The target is a DUF4440 domain-containing protein from Dermabacter.

Target sequence: MLTNPHSPSPRIETPFDDDIKARRLVEAVSRQALEVLNGYRPITSLSKVLVPQEQENFAKRVSCVNAYRHTAGIKVAPRVSVGGVHICQVSDSVIEANSVVRDSLRPRFVCMRWEKKRSGWKITTLELG

Starting binder sequence: MTAIEAVKQIIKFSDEGLAKALDRLRRDLGGSSKDVIKVISKIHKDEKRDLEKILKRLIKRAQ

Co-folded model of the target and the binder:
Amino acid sequence: MLTNPHSPSPRIETPFDDDIKARRLVEAVSRQALEVLNGYRPITSLSKVLVPQEQENFAKRVSCVNAYRHTAGIKVAPRVSVGGVHICQVSDSVIEANSVVRDSLRPRFVCMRWEKKRSGWKITTLELG
Amino acid sequence: MTAIEAVKQIIKFSDEGLAKALDRLRRDLGGSSKDVIKVISKIHKDEKRDLEKILKRLIKRAQ
């Protein structure tokens, strides 16, 4: 029996042990990735989960999207939704996760490769299309 | 960067991202990837069609 049901969860240590927890994590990261792309969240909010090379890769895409929107005068609403979450355990140390995210413009896919590192589970590849 | 250059680069990133995702999903998920690949490819096709229409419009306005 739990005597202290509320423990701090300051890190992402065992996110894929529980289907509900895993789904919530994938949904949250998918949402935050689109919020970053759309300019409503700093890319550093993903630093805990993105390996540095993939954060750099994502930043290049964000920069191009920002340049286009600013030049074209395009506005996108801050609300986003996430659906179609699929999680596949590829191995003890590799998870593939996919989702569909939507903003006021269109649906986009999200694909994530999570790998278990000594520092916890990290995304080594993020595609957002 | 111009809007034309930005849209071209966004299309390039989207195509490269899809190719990498499909290759990885086929390798890692095998036959069970078929439904996911179908959904991802449809979304990409629709996005690319829309981006190419935008690109045509931008090029026409620059002429």
């Amino acid at each position: 029996m739990l005597t202290n049901p509320h423990s701090p969860s300051p890190r992402i240590e065992t996110p894929f042990d529980d289907d509900i927890k895993a789904r919530r994590l994938v949904e949250a990261v998918s949402r935050q990735a689109l919020e970053v792309l759309n300019g409503y969240r700093p890319i550093t909010s993903l630093s805990k989960v993105l390996v540095p090379q993939e954060q750099e890769n994502f930043a290049k895409r964000v920069s191009c999207v920002n340049a286009y929107r600013h030049t074209a005068g395009i506005k996108v609403a801050p609300r986003v939704s996430v659906g179609g979450v699929h999680i596949c355990q590829v191995s003890d140390s590799v998870i593939e996760a996919n989702s569909v995210v939507r903003d006021s413009l269109r649906p986009r896919f999200v694909c994530m490769r999570w790998e278990k590192k000594r520092s916890g589970w990290k995304i080594t590849t993020l595609e957002l299309g | 960067m111009t809007a034309i250059e930005a849209v071209k680069q966004i299309i390039k990133f989207s195509d490269e991202g899809l190719a990498k995702a499909l290759d990885r999903l086929r390798r890692d998920l095998g036959g069970s990837s078929k439904d996911v690949i179908k959904v991802i490819s449809k979304i990409h096709k629709d996005e690319k069609r829309d981006l190419e229409k935008i690109l045509k419009r931008l090029i026409k306005r620059a002429q």

All structures here are computed, and each outcome is a prediction drawn from the modelled interface rather than a measurement.

Problem: Val7, in the binder's first helix, rests against the target's Tyr68. What happens with phenylalanine in place of Val7?

Solution: The variant is predicted to bind far more weakly than the starting design, which remains our reference. No reliable binding arrangement emerges, perhaps because the larger ring is hard to fit beside Tyr68.

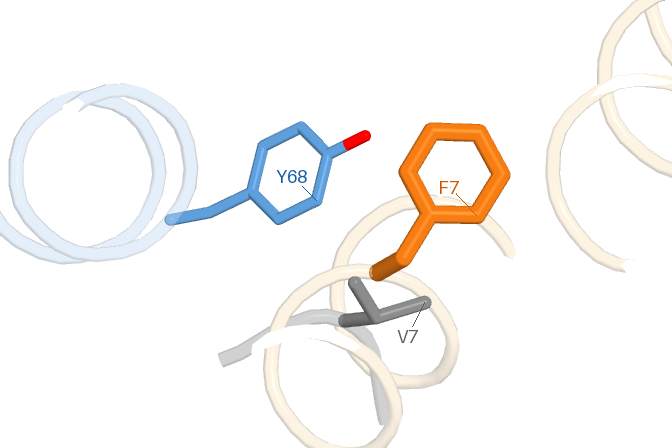
Phenylalanine (orange) in place of Val7 (gray), with the target's Tyr68 in blue. Here and below, any dashes link polar atoms that lie close in one sampled model; the text goes by what most predictions agree on, which may be fewer bonds.

Problem: Further along that helix, Asp28 touches the target's Val90 and forms a salt bridge with Arg113, while lying near the similarly charged Glu96. How does serine in place of Asp28 fare?

Solution: Predicted binding is far weaker, and the binder's placement becomes uncertain. The salt bridge and packing probably outweigh any repulsion from Glu96.

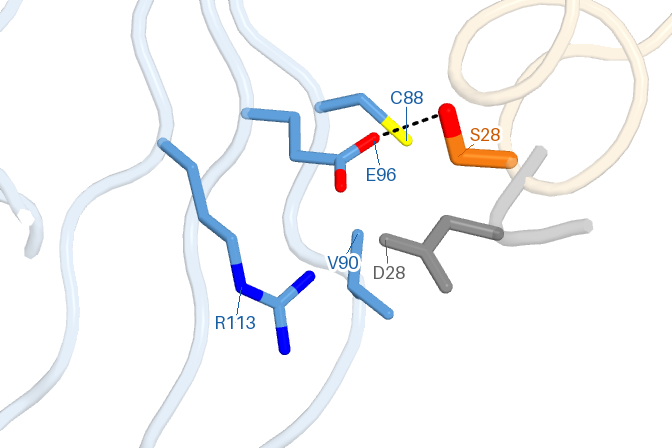
Serine in place of Asp28, with the target's Cys88, Val90, Glu96 and Arg113.

Problem: Met1, in the loop that begins the binder, leans on the target's Cys64. What about tryptophan in place of Met1?

Solution: This design is expected to bind much more weakly. With no dependable model of the complex, we can only guess that a rigid indole fits less easily than flexible methionine.

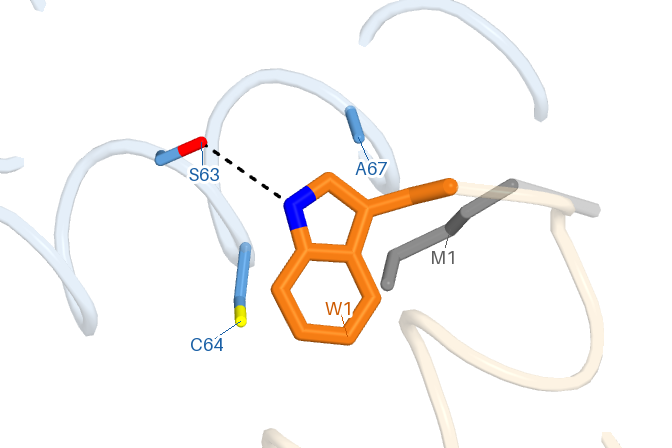
Tryptophan in place of Met1, with the target's Ser63, Cys64 and Ala67.

Problem: Gly17, midway along the binder's first helix, only grazes the target's Glu127. What does alanine in place of Gly17 do?

Solution: The binder is predicted to bind far more tightly, and it becomes the reference. Ala17 now sits against Glu127. Its methyl group may fill a small gap, and alanine also tends to stabilize a helix better than glycine.

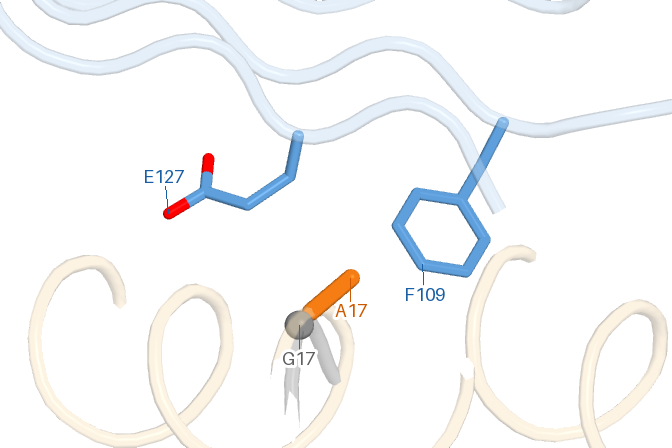
Alanine in place of Gly17, with the target's Phe109 and Glu127.

Problem: Leu29, toward the end of the same helix, meets Cys88 and Glu96 on the target's strands. What follows from valine in place of Leu29?

Solution: Modelled binding is much tighter, so the reference now carries both Ala17 and Val29. Valine keeps both partners, suggesting that a shorter nonpolar group fits them better. Elsewhere, the binder's Ile43 gains the target's Pro107, while its Ala21 and Ile40 lose the target's Glu127 and Cys111, respectively. These shifts do not readily explain so large a gain.

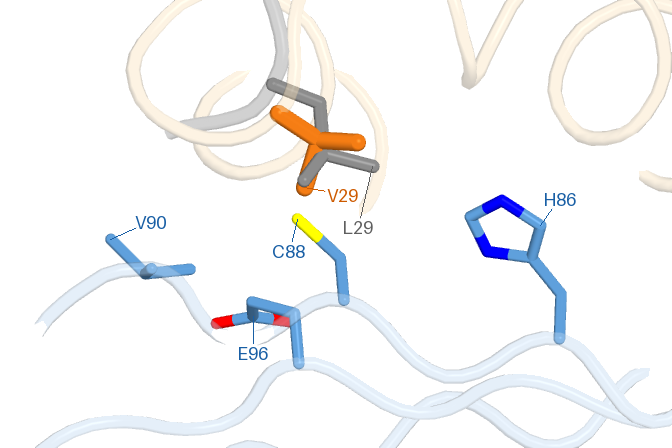
Valine in place of Leu29, with the target's His86, Cys88, Val90 and Glu96.

Problem: Ser33, early in the binder's second helix, makes no lasting contact with the target. Does glycine in place of Ser33 matter?

Solution: Predicted binding is about the same, and the reference keeps serine. Gly33 also stays clear of the target, although the binder's Ile40 regains the target's Cys111.

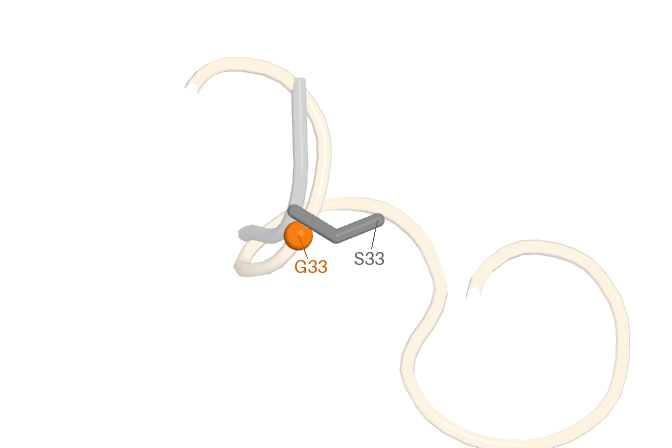
Glycine in place of Ser33, with no target residue near enough to show.

Problem: Lys45, also in the second helix, has no regular partner on the target. What is the effect of arginine in place of Lys45?

Solution: This step leaves computed affinity essentially unchanged and is not kept. Arginine preserves the charge and finds no partner either, which likely explains the result.

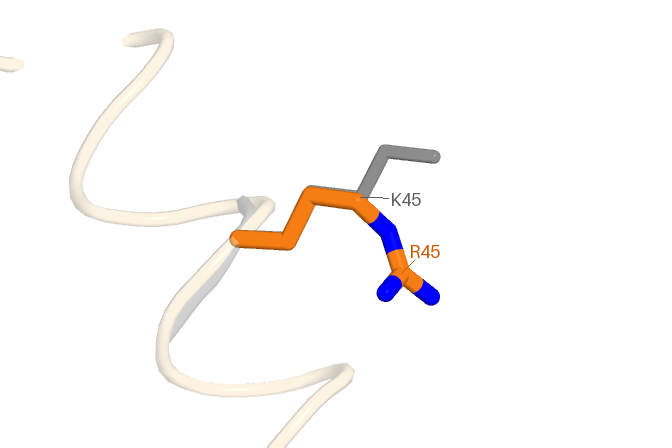
Arginine in place of Lys45, with no target residue near enough to show.

Problem: Arg24, in the binder's first helix, lies against the target's Glu96, Thr125 and positively charged Arg113, and forms salt bridges with Glu96 and Glu127. How does valine in place of Arg24 compare?

Solution: It is predicted to bind more weakly than the reference. Val24 touches only Glu96, and both bridges vanish. The binder's Asp28 also loses the target's Val90 and Arg113. New packing by the binder's Ala21 and Leu25 apparently cannot make up for the missing charge pairs.

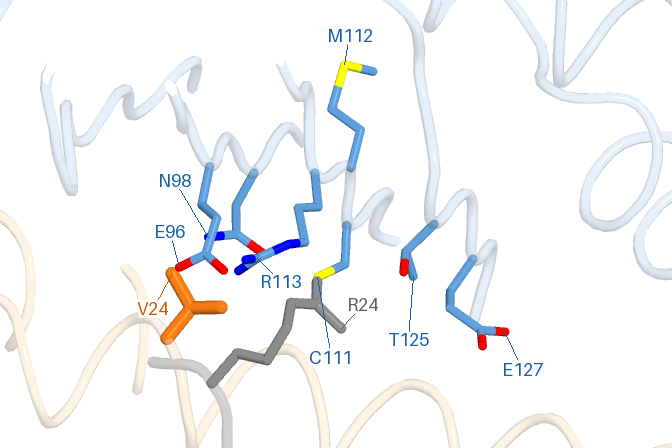
Valine in place of Arg24, with target residues including Glu96, Arg113, Thr125 and Glu127.

Problem: The binder's Phe13, in the first helix, lies across Lys60, Arg61 and Cys64 of a target helix. What happens with lysine in place of Phe13?

Solution: Expected affinity falls sharply, and the complex cannot be modelled with confidence. The substitution probably both removes a broad packing surface and brings a positive charge up to two basic target residues.

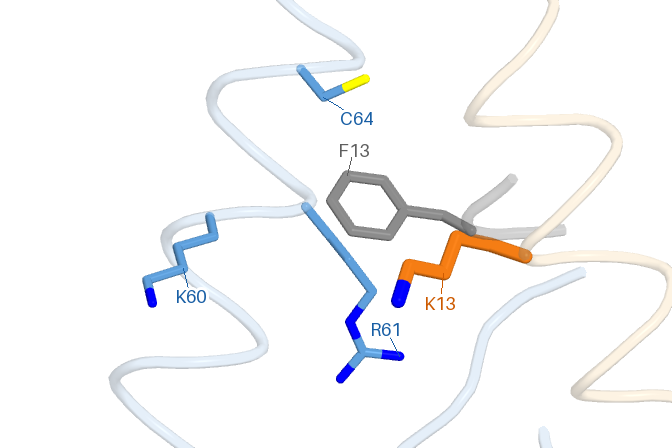
Lysine in place of Phe13, with the target's Lys60, Arg61 and Cys64.

Problem: The reference still has Arg24 bridging the target's Glu96 and Glu127. What about lysine in place of Arg24?

Solution: The design is predicted to bind far more weakly, a larger loss than with valine. Lys24 touches the target's Glu96 and Arg113 but makes neither bridge. The binder's Asp28 again loses its partners, although its Lys20 now pairs with Glu127. Arginine's reach and forked tip seem to matter beyond charge, but the contacts do not settle why lysine trails valine.

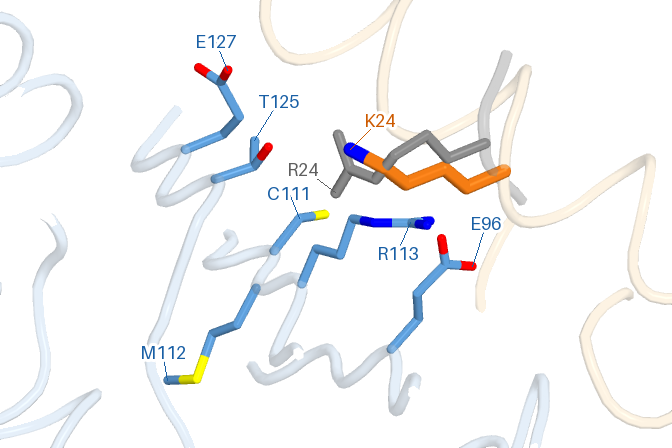
Lysine in place of Arg24, with target residues including Glu96, Arg113, Thr125 and Glu127.

Problem: With Ala17 and Val29 in the binder, Val7 still rests on the target's Tyr68. How does phenylalanine in place of Val7 fare in this setting?

Solution: Predicted binding is weaker again, though the drop is smaller, and valine stays. Phe7 does contact Tyr68, but the binder's Ile43 loses the target's Pro107. The extra bulk may nudge the binder out of position.

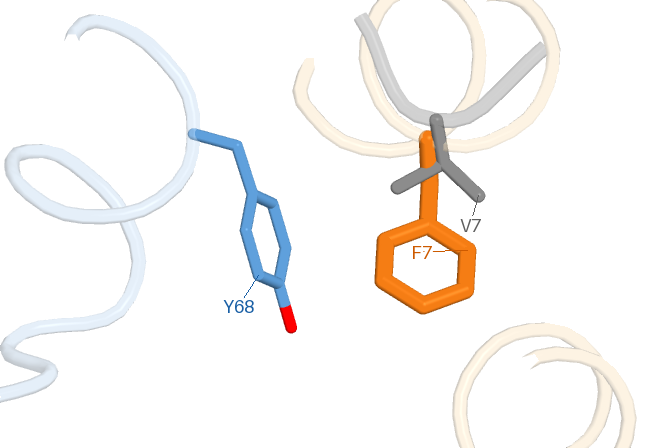
Phenylalanine in place of Val7, beside the target's Tyr68.

Problem: Ala3, early in the binder's first helix, sits against the target's Thr71. What does serine in place of Ala3 change?

Solution: Computed binding hardly moves, so the reference stands. Ser3 merely brushes Thr71, suggesting that close packing at this edge contributes little.

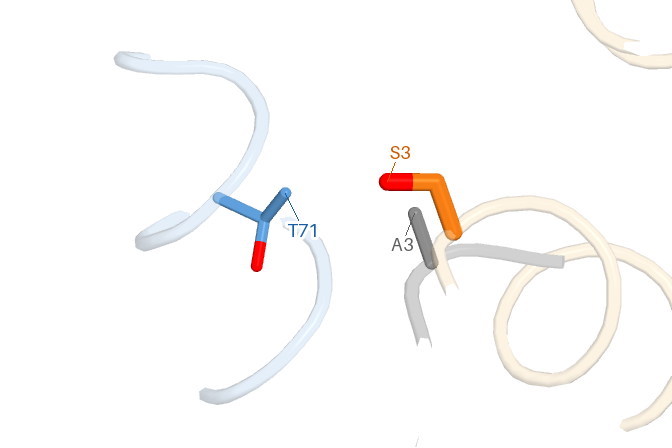
Serine in place of Ala3, with the target's Thr71.

Problem: Lys8, in the same helix, has no persistent contact with the target. What comes of glutamate in place of Lys8?

Solution: The variant is predicted to bind about as tightly as the reference and is set aside. Glu8 does not engage the target either, so the reversed charge probably goes unfelt.

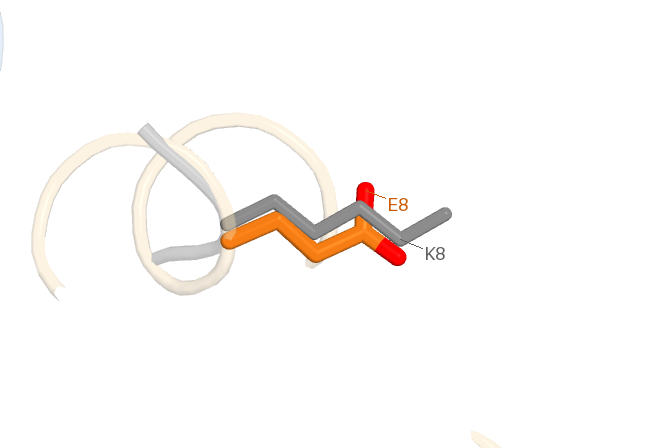
Glutamate in place of Lys8, with no target residue near enough to show.

Problem: Lys20, in the binder's first helix, just reaches the target's Glu127. What happens with arginine in place of Lys20?

Solution: Predicted affinity holds roughly level, and lysine stays. Arg20 forms a salt bridge with Glu127 but also approaches the target's Arg61, so attraction and repulsion may cancel.

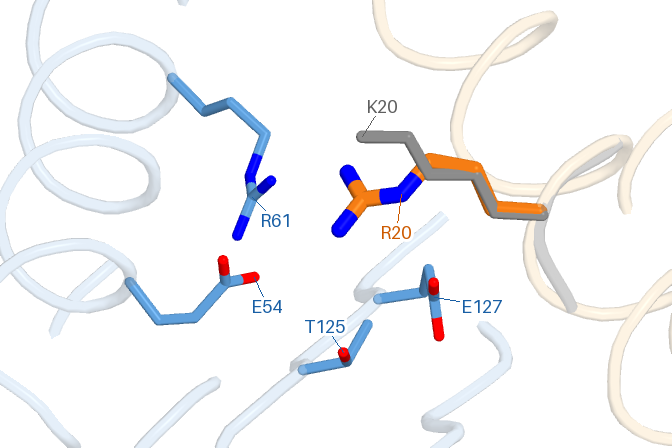
Arginine in place of Lys20, with the target's Glu54, Arg61, Thr125 and Glu127.

Problem: The reference's Val29 nestles against the target's Cys88 and Glu96. How does serine in place of Val29 do?

Solution: This step gives far weaker predicted binding. Ser29 loses Glu96 and scarcely meets Cys88. Taken with leucine, the result suggests that this site needs a nonpolar group that is compact yet large enough to fill it.

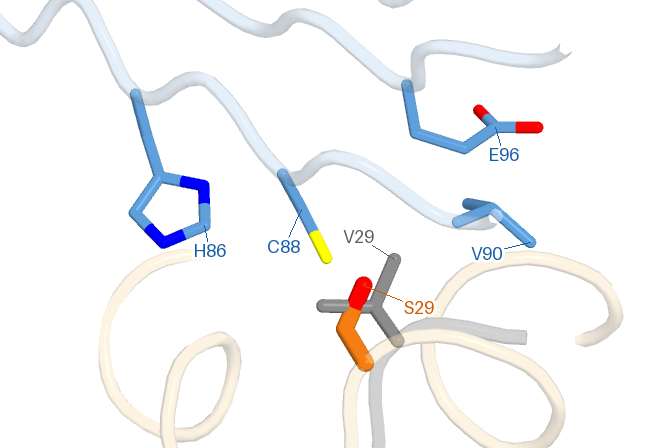
Serine in place of Val29, with the target's His86, Cys88, Val90 and Glu96.

Problem: The binder's Lys20 still makes only glancing contact with the target's Glu127. What about methionine in place of Lys20?

Solution: The binder is expected to bind more weakly. Met20 settles against the target's Cys111, Thr125 and Glu127, but its neighbors rearrange. The binder's Arg24 trades its bridge to Glu127 for a hydrogen bond to Thr125, its Arg27 pairs with the target's Glu96, and its Asp28 leaves the target's Val90. Disturbing this network may cost more than the added contacts repay.

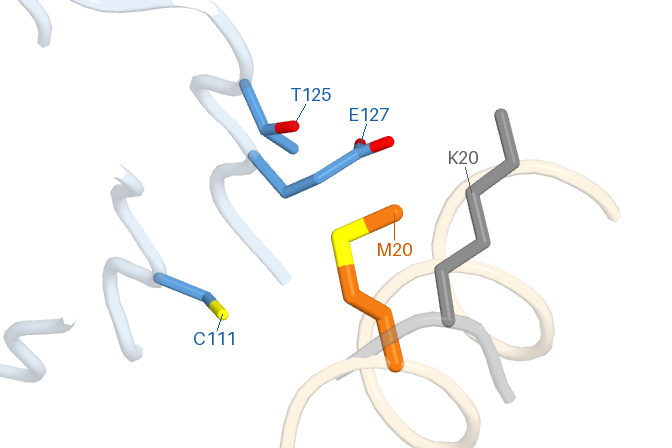
Methionine in place of Lys20, with the target's Cys111, Thr125 and Glu127.

Problem: Ile40, in the binder's second helix, presses on the target's Phe109. What does tryptophan in place of Ile40 do?

Solution: Modelled binding weakens, so isoleucine stays. Trp40 spans the target's Asn98, Phe109 and Cys111, but the binder's Val29, Val36 and Ile43 lose the target's Glu96, Asn98 and Phe109, respectively. The large ring plausibly props the surfaces apart.

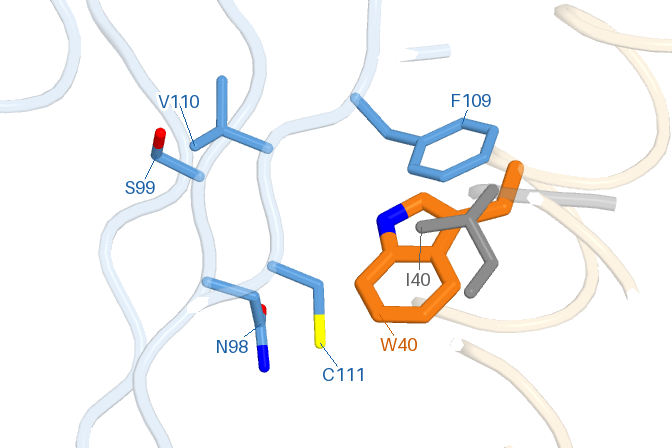
Tryptophan in place of Ile40, with target residues including Asn98, Phe109 and Cys111.

The best design in the series has alanine in place of Gly17 and valine in place of Leu29. It has a confidently modelled interface and is predicted to bind far more tightly than the starting design.

Final binder sequence: MTAIEAVKQIIKFSDEALAKALDRLRRDVGGSSKDVIKVISKIHKDEKRDLEKILKRLIKRAQ

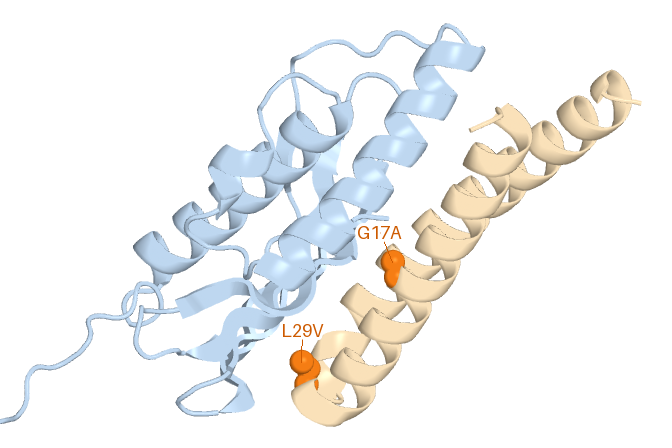
The whole final complex, with the target pale blue, the binder pale orange and the substituted side chains, Ala17 and Val29, as orange spheres.

Against the target's helical patch from Lys60 to Tyr68, the predictions favor nonpolar binder residues: flexible Met1, compact Val7 and aromatic Phe13, with the untested Ile10 packing alongside. Over the target's strands, they favor alanine at binder position 17, valine at 29 and isoleucine at 40. The binder's Leu18 and Ile43 also cover the target's Phe109, and its Glu47 pairs with the target's Arg106, though no step tests these.

For charge, the predictions favor keeping the binder's Arg24 paired with the target's Glu96 and Glu127, and its Asp28 with the target's Arg113. They argue against bulky aromatics at binder positions 1, 7 and 40, lysine at 13, lysine or valine at 24, methionine at 20, and serine at 28 or 29. The substitutions tried at 3, 8, 33 and 45 make little difference. In these models, a side chain that fits while preserving the main salt bridges does better than one that simply touches more of the target.